Interviewer: The target is a helix-turn-helix transcriptional regulator from Alphaproteobacteria, and the binder is a nanobody.

Target sequence: MTGDPEYIPEGRRERDSTVGQRLRELRKERGLSIAVLAKASGVPGSTISKIENGQLNPSLVHAINLASALDANLGFLVRPQDAHADFVVHRKVLRDAIRYPELALELQDLSCDSSRGILEARIGRIGPGAHSGKEGMRHKGEELCHVLEGRLRYELQDETIVLEKGGTLHFKCDRPHRWVNEAEGETTVLWVFSDGLSF

Starting nanobody: QVQLVESGGGSVQAGGSLRLSCAASGYTFRRYLMAWFRQAPGKGDERVAVIRISTGITNYADSVKGRFTISQDNAKNTVYLQMNSLKPEDTALYYCASKENTPHIPSPINWGQGTQVTVSS

Folding the sequences together gives this model.
């Protein structure tokens, strides 16, 4: 036996912050010491310290008073735990496709929109002669394209890559990219992508 | 053609609140990335808040973090910007923008015309 087990608090799932971490971040952004925040909020400094260190969940009254003193939205400070399941199952194709007639393209969603995951996946059905346009596209994130049927040409900045059935291309999307269906008929692909919030 | 219609602007004293609305047309709303921008006099555009409609994931400018909340009502194809604890420096023309979050096709940005928010001392 090489040491005692350590208790891991239940319910922490976010990679970015807890209530206590958000409280500390806001307090420091406003340039407040714990003592000053305690005075402004009416919440004892020891209570603030315990909340920040993850040793105490704030009561609703404390959260309201802290948010008010920090000039912050209560919902930003005290987020409900996400209620989404760890996994989602779709045993049948239940999602309608969206058609883009001008591009001769149909995109069918495979991923669950409410999962709050970082990946999205779609089946693309690309008509004969279809292409994404003359200009290369670019954005944050990564894409993977796997050809299920047909033949798809990618222009990836200065590279030309042809994918046939079973072919896979994985790339960072900040590289300019466009595609062209080179099959006589429809090309079918699996697209998987991640995307940051990008404007 | 996607159209964006903002509403909810107006005048308020410092410390007050306003809620802006942006209604979007089109059947692809659930694939939109929606944003609020603002332009204060003599300043460039600032991206204030962004929401991915499909997931509800949000991001905020540091200047409004904790005070502003972007949210969505998918039944109405609408996003909101709840602005609390308003300050005089929040005075600006606020406008929404959208793009289809579909990386496999060109996704042009659609711009609203804007709604004025004025915060007095």
């Amino acid at each position: 036996m090489t040491g005692d087990p350590e208790y891991i608090p239940e319910g922490r799932r976010e990679r970015d912050s807890t209530v206590g971490q958000r409280l500390r971040e806001l307090r420091k952004e406003r340039g407040l010491s714990i003592a000053v925040l305690a005075k402004a909020s009416g919440v004892p400094g020891s209570t603030i310290s315990k909340i920040e260190n993850g040793q105490l969940n704030p009561s609703l009254v404390h959260a309201i008073n802290l948010a008010s003193a920090l000039d912050a939205n209560l919902g930003f400070l005290v987020r409900p735990q996400d209620a989404h399941a760890d996994f989602v199952v779709h045993r049948k194709v239940l999602r309608d496709a969206i058609r883009y007639p001008e591009l001769a393209l149909e995109l069918q969603d495979l991923s669950c929109d409410s999962s709050r995951g970082i990946l999205e996946a779609r089946i693309g059905r690309i008509g004969p002669g279809a292409h994404s346009g003359k200009e290369g596209m670019r954005h944050k994130g990564e894409e993977l394209c796997h050809v299920l049927e047909g033949r798809l040409r990618y222009e990836l900045q200065d590279e030309t890559i042809v994918l046939e059935k079973g072919g896979t291309l994985h790339f960072k999307c900040d590289r300019p990219h466009r595609w062209v269906n080179e099959a006589e008929g429809e090309t079918t692909v699996l697209w998987v992508f991640s995307d940051g919030l990008s404007f | 053609q996607v159209q964006l219609v903002e509403s909810g602007g107006g005048s308020v004293q410092a410390g007050g609140s306003l809620r802006l609305s942006c209604a979007a047309s089109g059947y692809t709303f659930r694939r939109y990335l929606m944003a609020w921008f603002r332009q204060a006099p003599g300043k460039g555009d600032e991206r204030v808040a962004v929401i991915r409609i499909s997931t509800g994931i949000t991001n905020y400018a540091d200047s409004v973090k904790g005070r502003f909340t972007i949210s969505q009502d998918n039944a109405k194809n609408t996003v909101y910007l709840q602005m609390n604890s308003l300050k005089p420096e929040d005075t600006a023309l606020y406008y929404c923008a959208s793009k289809e979050n579909t990386p496999h096709i060109p996704s042009p940005i659609n711009w609203g015309q804007g709604t004025q928010v004025t915060v007095s001392s």

What is the site like?

Designer: It spans strands and loops, with aromatic residues such as target Y100, W191, F193 and F199, and charged ones such as target E120 and R122. All three of the nanobody's CDR loops take part. Every structure and effect on binding here is a computed estimate, not a measurement. Nanobody numbering is sequential; edited residues are always the binder's, and the partners they touch are the target's.

Interviewer: The first step is N101Y with P106A, in CDR3. What happens?

Designer: The N101 backbone hydrogen-bonds to target R122, and P106 rests against S132 and M137. Predicted affinity decreases, so the start remains the baseline, the design each step builds on. Y101 reaches target E120 and G196, but A106 hardly meets its partners, the pose shifts, and binder R30 loses its salt bridge to D109. Those losses may outweigh the gains.

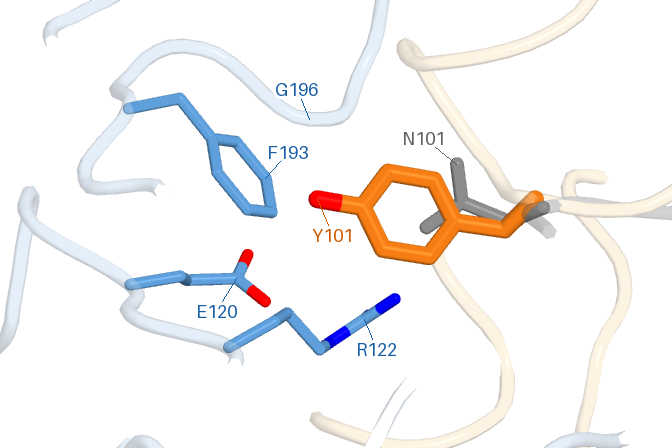
N101Y near target E120, R122 and G196, with the old binder overlaid on the new pose, the old side chain gray, the new one orange and target residues blue. Dashes in these pictures mark polar contacts in a single prediction; only those that persist from model to model count as bonds in the text.

Interviewer: What about A97L and I105F, also in CDR3?

Designer: A97 lies against target F199, and I105 against Y100 and L103. Predicted affinity decreases sharply. No reliable pose emerges, so crowding by the larger side chains is only a guess.

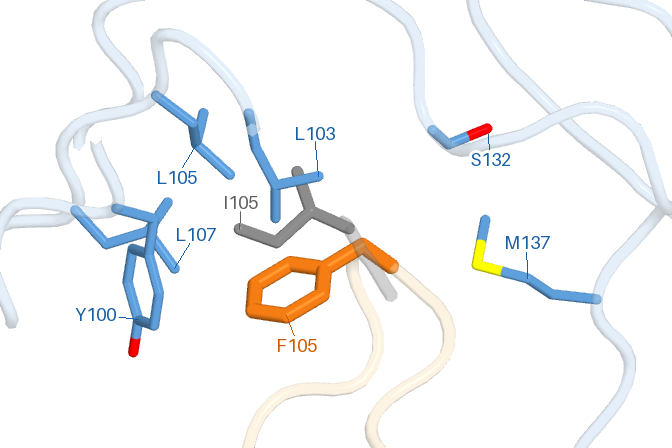
I105F with target Y100, L103, L105 and L107.

Interviewer: And T55S and I57R in CDR2, with N101G and T102E?

Designer: T55 grazes target R116, I57 grazes G117 and L197, and both N101 and T102 hydrogen-bond to R122. Predicted affinity increases, and all four edits enter the baseline. In a shifted pose, R57 forms a salt bridge with target E120, while binder E102 forms one with R122 and touches L107. S55 and G101 have no stable partners. Matching the two target charges is a plausible reason, though no edit is isolated.

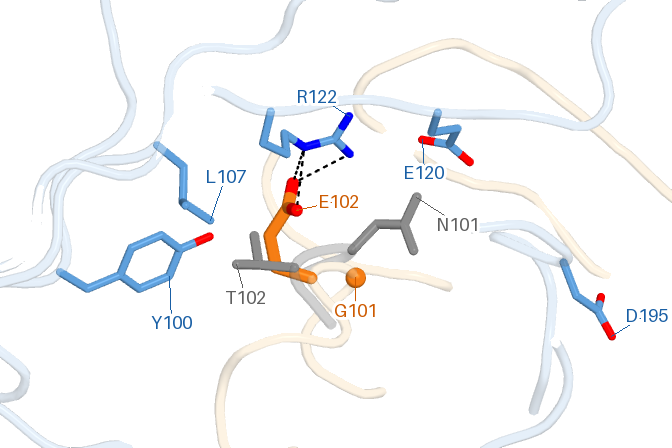
T102E and N101G near target L107, E120 and R122.

Interviewer: How do V50L and S98D fare?

Designer: V50, in CDR2, contacts target L197 and F199, while S98 in CDR3 only brushes F199. The pair decreases predicted affinity and is dropped. L50 keeps L197 but loses F199, and D98 gains nothing. The fit around target F199 may suffer, or the new charge may be poorly accommodated.

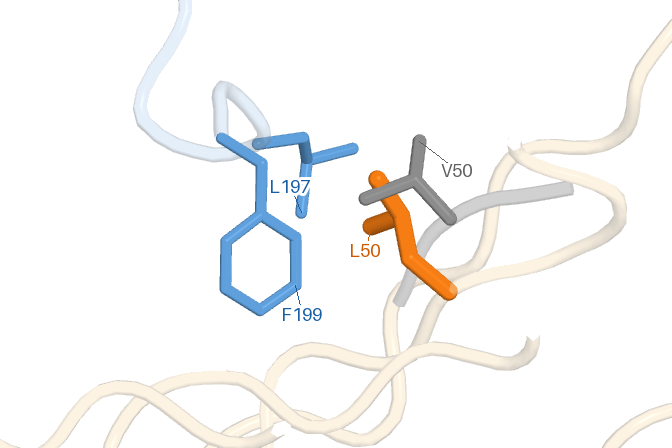
V50L beside target L197 and F199.

Interviewer: What do R52E and H104Y do?

Designer: R52, in CDR2, pairs with target E120 and bonds to the G196 backbone, though it sits near the positive R122. H104, in CDR3, lies against W191 and F193, its backbone bonded to W179. Here predicted affinity decreases. The pose shifts and Y104 adds hydrogen bonds, but E52 puts a negative charge beside target E120. That repulsion could mask any benefit from the tyrosine.

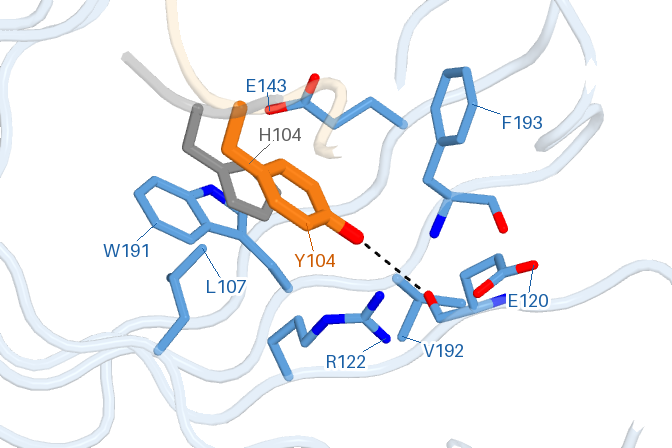
H104Y among target E120, R122, E143, W191 and F193.

Interviewer: Suppose the edits are E102F and I105L?

Designer: Binder E102 has its salt bridge to R122 and its contact with L107, and I105 touches Y100 and L103. There is a decrease in predicted affinity. F102 spreads over target L107, R122, W191 and F193, and the new leucine also reaches target L105. The added packing apparently fails to make up for the lost charge pair.

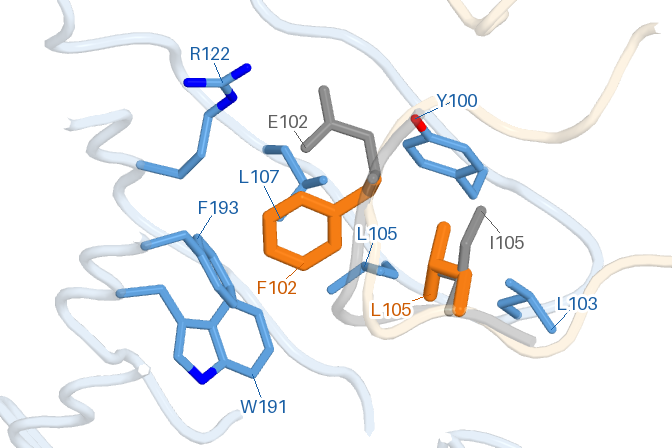
E102F and I105L with target Y100, L103, R122 and W191.

Interviewer: What comes of L33M, T58V, S98T and E102Y?

Designer: L33, in CDR1, sits on target L197 and F199. T58 skims E14 and L197, S98 skims F199, and binder E102 pairs with R122. Predicted affinity decreases. The first three edits change little at the interface, while Y102 touches target I98, Y100, L107 and R122 without a salt bridge. The missing charge is again a suspect.

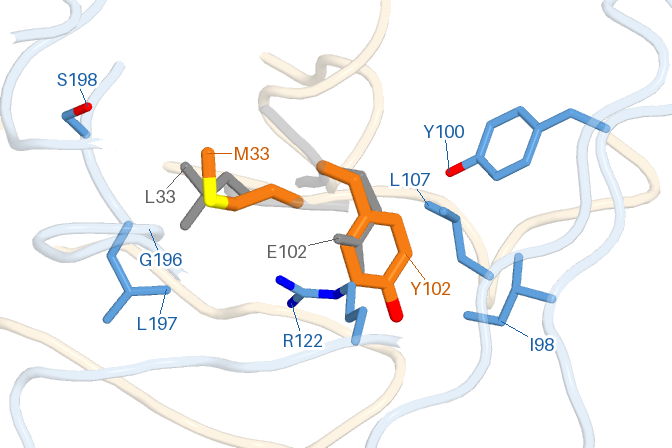
E102Y and L33M with target I98, Y100, R122 and L197.

Interviewer: And A35F, R57P, K99R and E102L?

Designer: A35 and K99 both contact target F199, while R57 and binder E102 pair with E120 and R122. Predicted affinity decreases steeply, and the pose is too uncertain to read. Removing both charges while adding bulk beside target F199 could be responsible, as could a proline distorting CDR2.

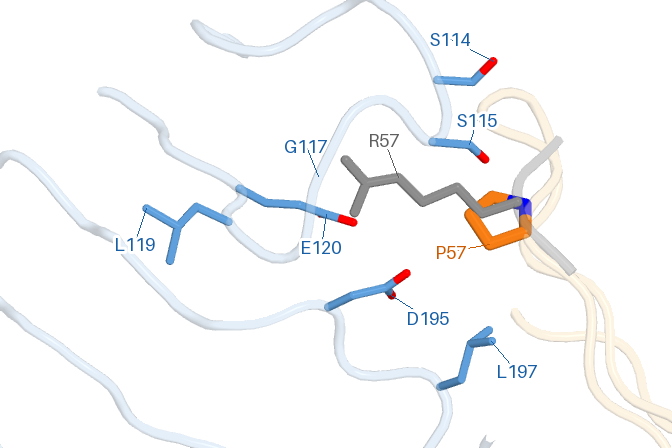
R57P with target S114, G117, E120 and L197.

Interviewer: How about T58V with E100D?

Designer: T58 lightly touches target E14 and L197, and E100, in CDR3, lightly touches target Y100. Predicted affinity is essentially unchanged, so the baseline stays. V58 remains marginal. In a shifted pose, D100 leans on target Y100 and hydrogen-bonds to it, with no evident net benefit.

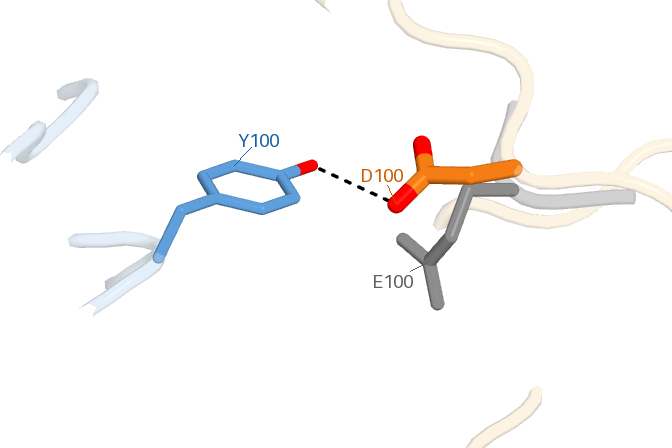
E100D beside target Y100, with the old binder overlaid on the new pose.

Interviewer: R57I and E102T restore two starting residues. What follows?

Designer: The outgoing residues hold salt bridges to target E120 and R122. Reverting them decreases predicted affinity. The pose moves, I57 only grazes C112, S115 and L197, and T102 keeps L107 but offers R122 just a hydrogen bond. Since binder S55 and G101 remain, this suggests that at least one of the two charges matters.

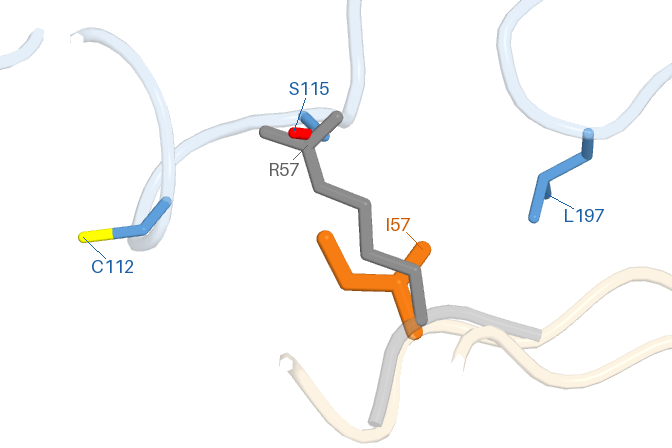
R57I near target C112, S115 and L197, with the old binder overlaid on the new pose.

Interviewer: What happens with T58L and I109L?

Designer: T58 is on the fringe, by target E14 and L197, and I109 in CDR3 rests on F199. Predicted affinity increases, and both edits carry forward. L109 still meets F199, and L58 only brushes L197. Elsewhere, binder R31 gains a salt bridge to the target's E102, R52 meets L197, and K99 bonds to the S198 backbone. The interface may settle more snugly, but the edited residues' own contacts don't explain the gain.

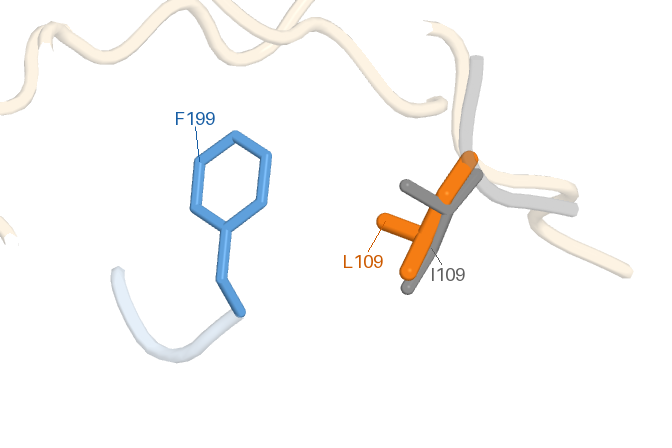
I109L beside target F199.

Interviewer: And R30H with I105V?

Designer: R30, in CDR1, skims the target from R95 to I98, and I105 contacts Y100 and L103. This step increases predicted affinity and becomes the baseline. H30 has no lasting contact, V105 keeps both partners, and binder E100 gains a hydrogen bond to target Y100. Removing a positive charge near target R95 may help, or valine may fit better.

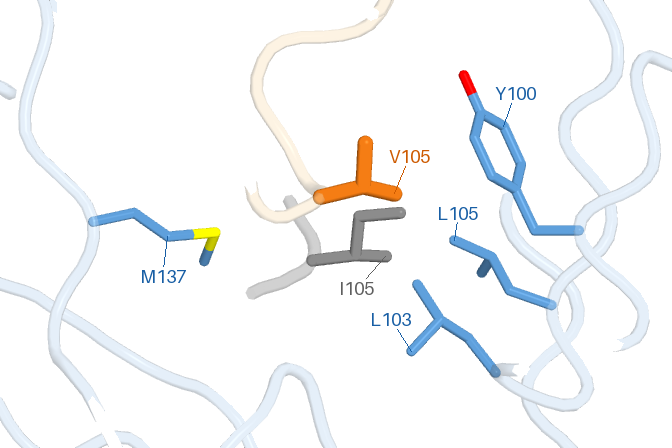
I105V near target Y100, L103, L105 and M137.

Interviewer: What about L33V, S55G, R57K and L109M?

Designer: L33 contacts target L197 and F199, S55 grazes R95, D109 and C112, and L109 meets F199. R57 now pairs with E120, lies on L197 and bonds to the backbones of S114 and G117. The decrease in predicted affinity is large. K57 keeps the salt bridge but loses those backbone bonds, and V33 loses L197. M109 retains F199, and G55 stays peripheral. Arginine's branched, hydrogen-bonding tip may matter beyond its charge, though the other edits could share the blame.

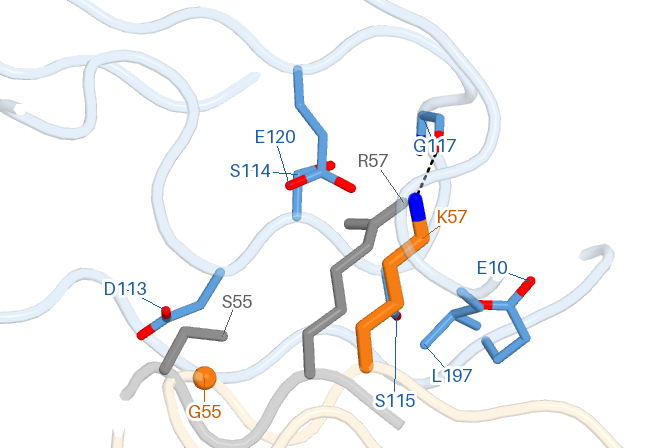
R57K and S55G near target S114, S115, G117 and E120.

Interviewer: How do R57S, S98V, G101T and E102Y fare?

Designer: R57 holds that same network, S98 brushes target F199, G101 brushes Y100 and G196, and binder E102 pairs with R122. Predicted affinity decreases greatly. The pose shifts, S57 keeps only L197, and V98 and T101 make little contact. Y102 finds a hydrophobic patch and a hydrogen bond to target W179, but losing both salt bridges probably costs more.

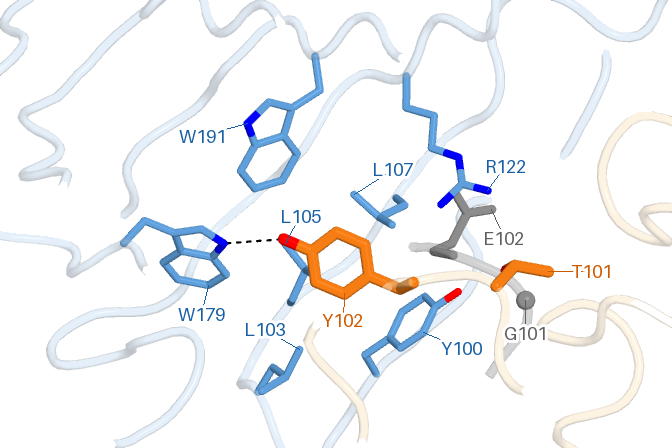
E102Y and G101T with target Y100, L107, R122 and W179.

Interviewer: What do M34F, R52G, S54G and P106I do?

Designer: M34 hardly reaches target F199, R52 engages E120, G196 and L197, S54 touches I98, and P106 touches S132. Together they decrease predicted affinity sharply. The pose shifts, the glycines lose nearly all contact, and F34 adds none. I106 reaches target G133, E135 and M137, but binder R31 loses target Y100 and E102. Losing R52 is a likely contributor, and the glycines may loosen CDR2.

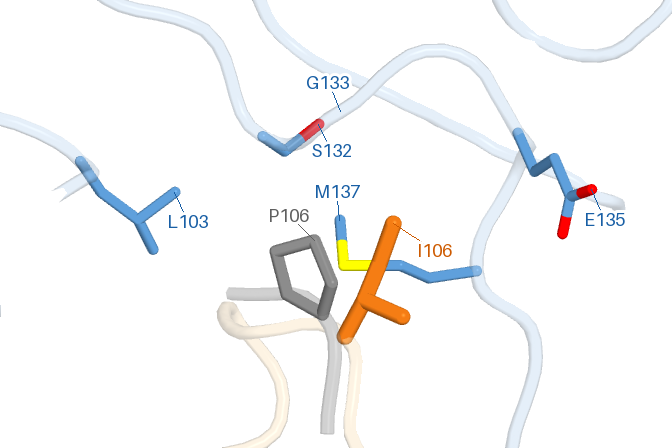
P106I near target S132, G133, E135 and M137.

Interviewer: And R31N with S55T?

Designer: R31, in CDR1, lies along target I98 and Y100, bonds to the R99 backbone and pairs with target E102. S55 grazes R95, D109 and C112. Predicted affinity decreases. N31 keeps Y100 and the backbone bond but loses I98 and the salt bridge. T55 gains firmer contacts with R95 and D109, seemingly too little to replace the long, charged arginine.

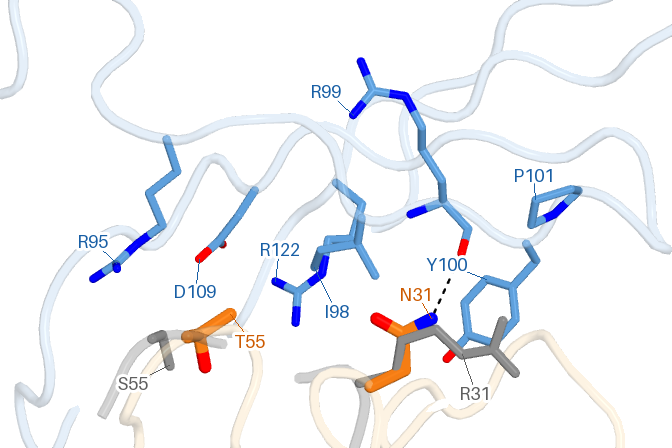
R31N and S55T near target R95, I98, Y100 and D109.

Interviewer: Which design comes out best overall?

Designer: The one carrying R30H, T55S, I57R, T58L, N101G, T102E, I105V and I109L. Its predicted affinity is far above the start's, and its interface is modelled with confidence.

Final sequence: QVQLVESGGGSVQAGGSLRLSCAASGYTFHRYLMAWFRQAPGKGDERVAVIRISSGRLNYADSVKGRFTISQDNAKNTVYLQMNSLKPEDTALYYCASKEGEPHVPSPLNWGQGTQVTVSS

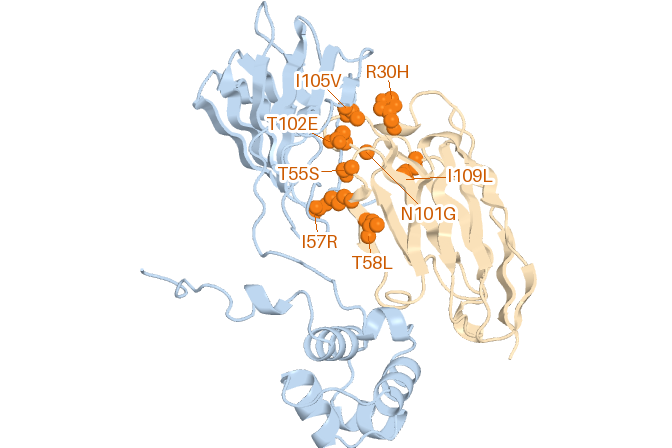
The whole final complex, with the target pale blue, the binder pale orange and side chains that differ from the start as orange spheres.

Interviewer: So what does this target want from a binder?

Designer: Edits come in groups, so single-position preferences are inferences. The predictions favor matched charges: arginines at binder 52 and 57 facing target E120, glutamate at binder 102 facing target R122, and arginine at binder 31 facing target E102. Those arginines also bond to the target's backbone.

They also favor a close, largely hydrophobic cradle for target F199, made of binder L33, A35, F37, V50, A97, K99 and L109. In CDR3, P103 and H104 cover target F193, H104 also meets W191, and a compact V105 suits target Y100 and L103.

They disfavor trading salt bridges for hydrophobic contact, putting an acid beside target E120, shortening those arginines, and enlarging the small residues around target F199.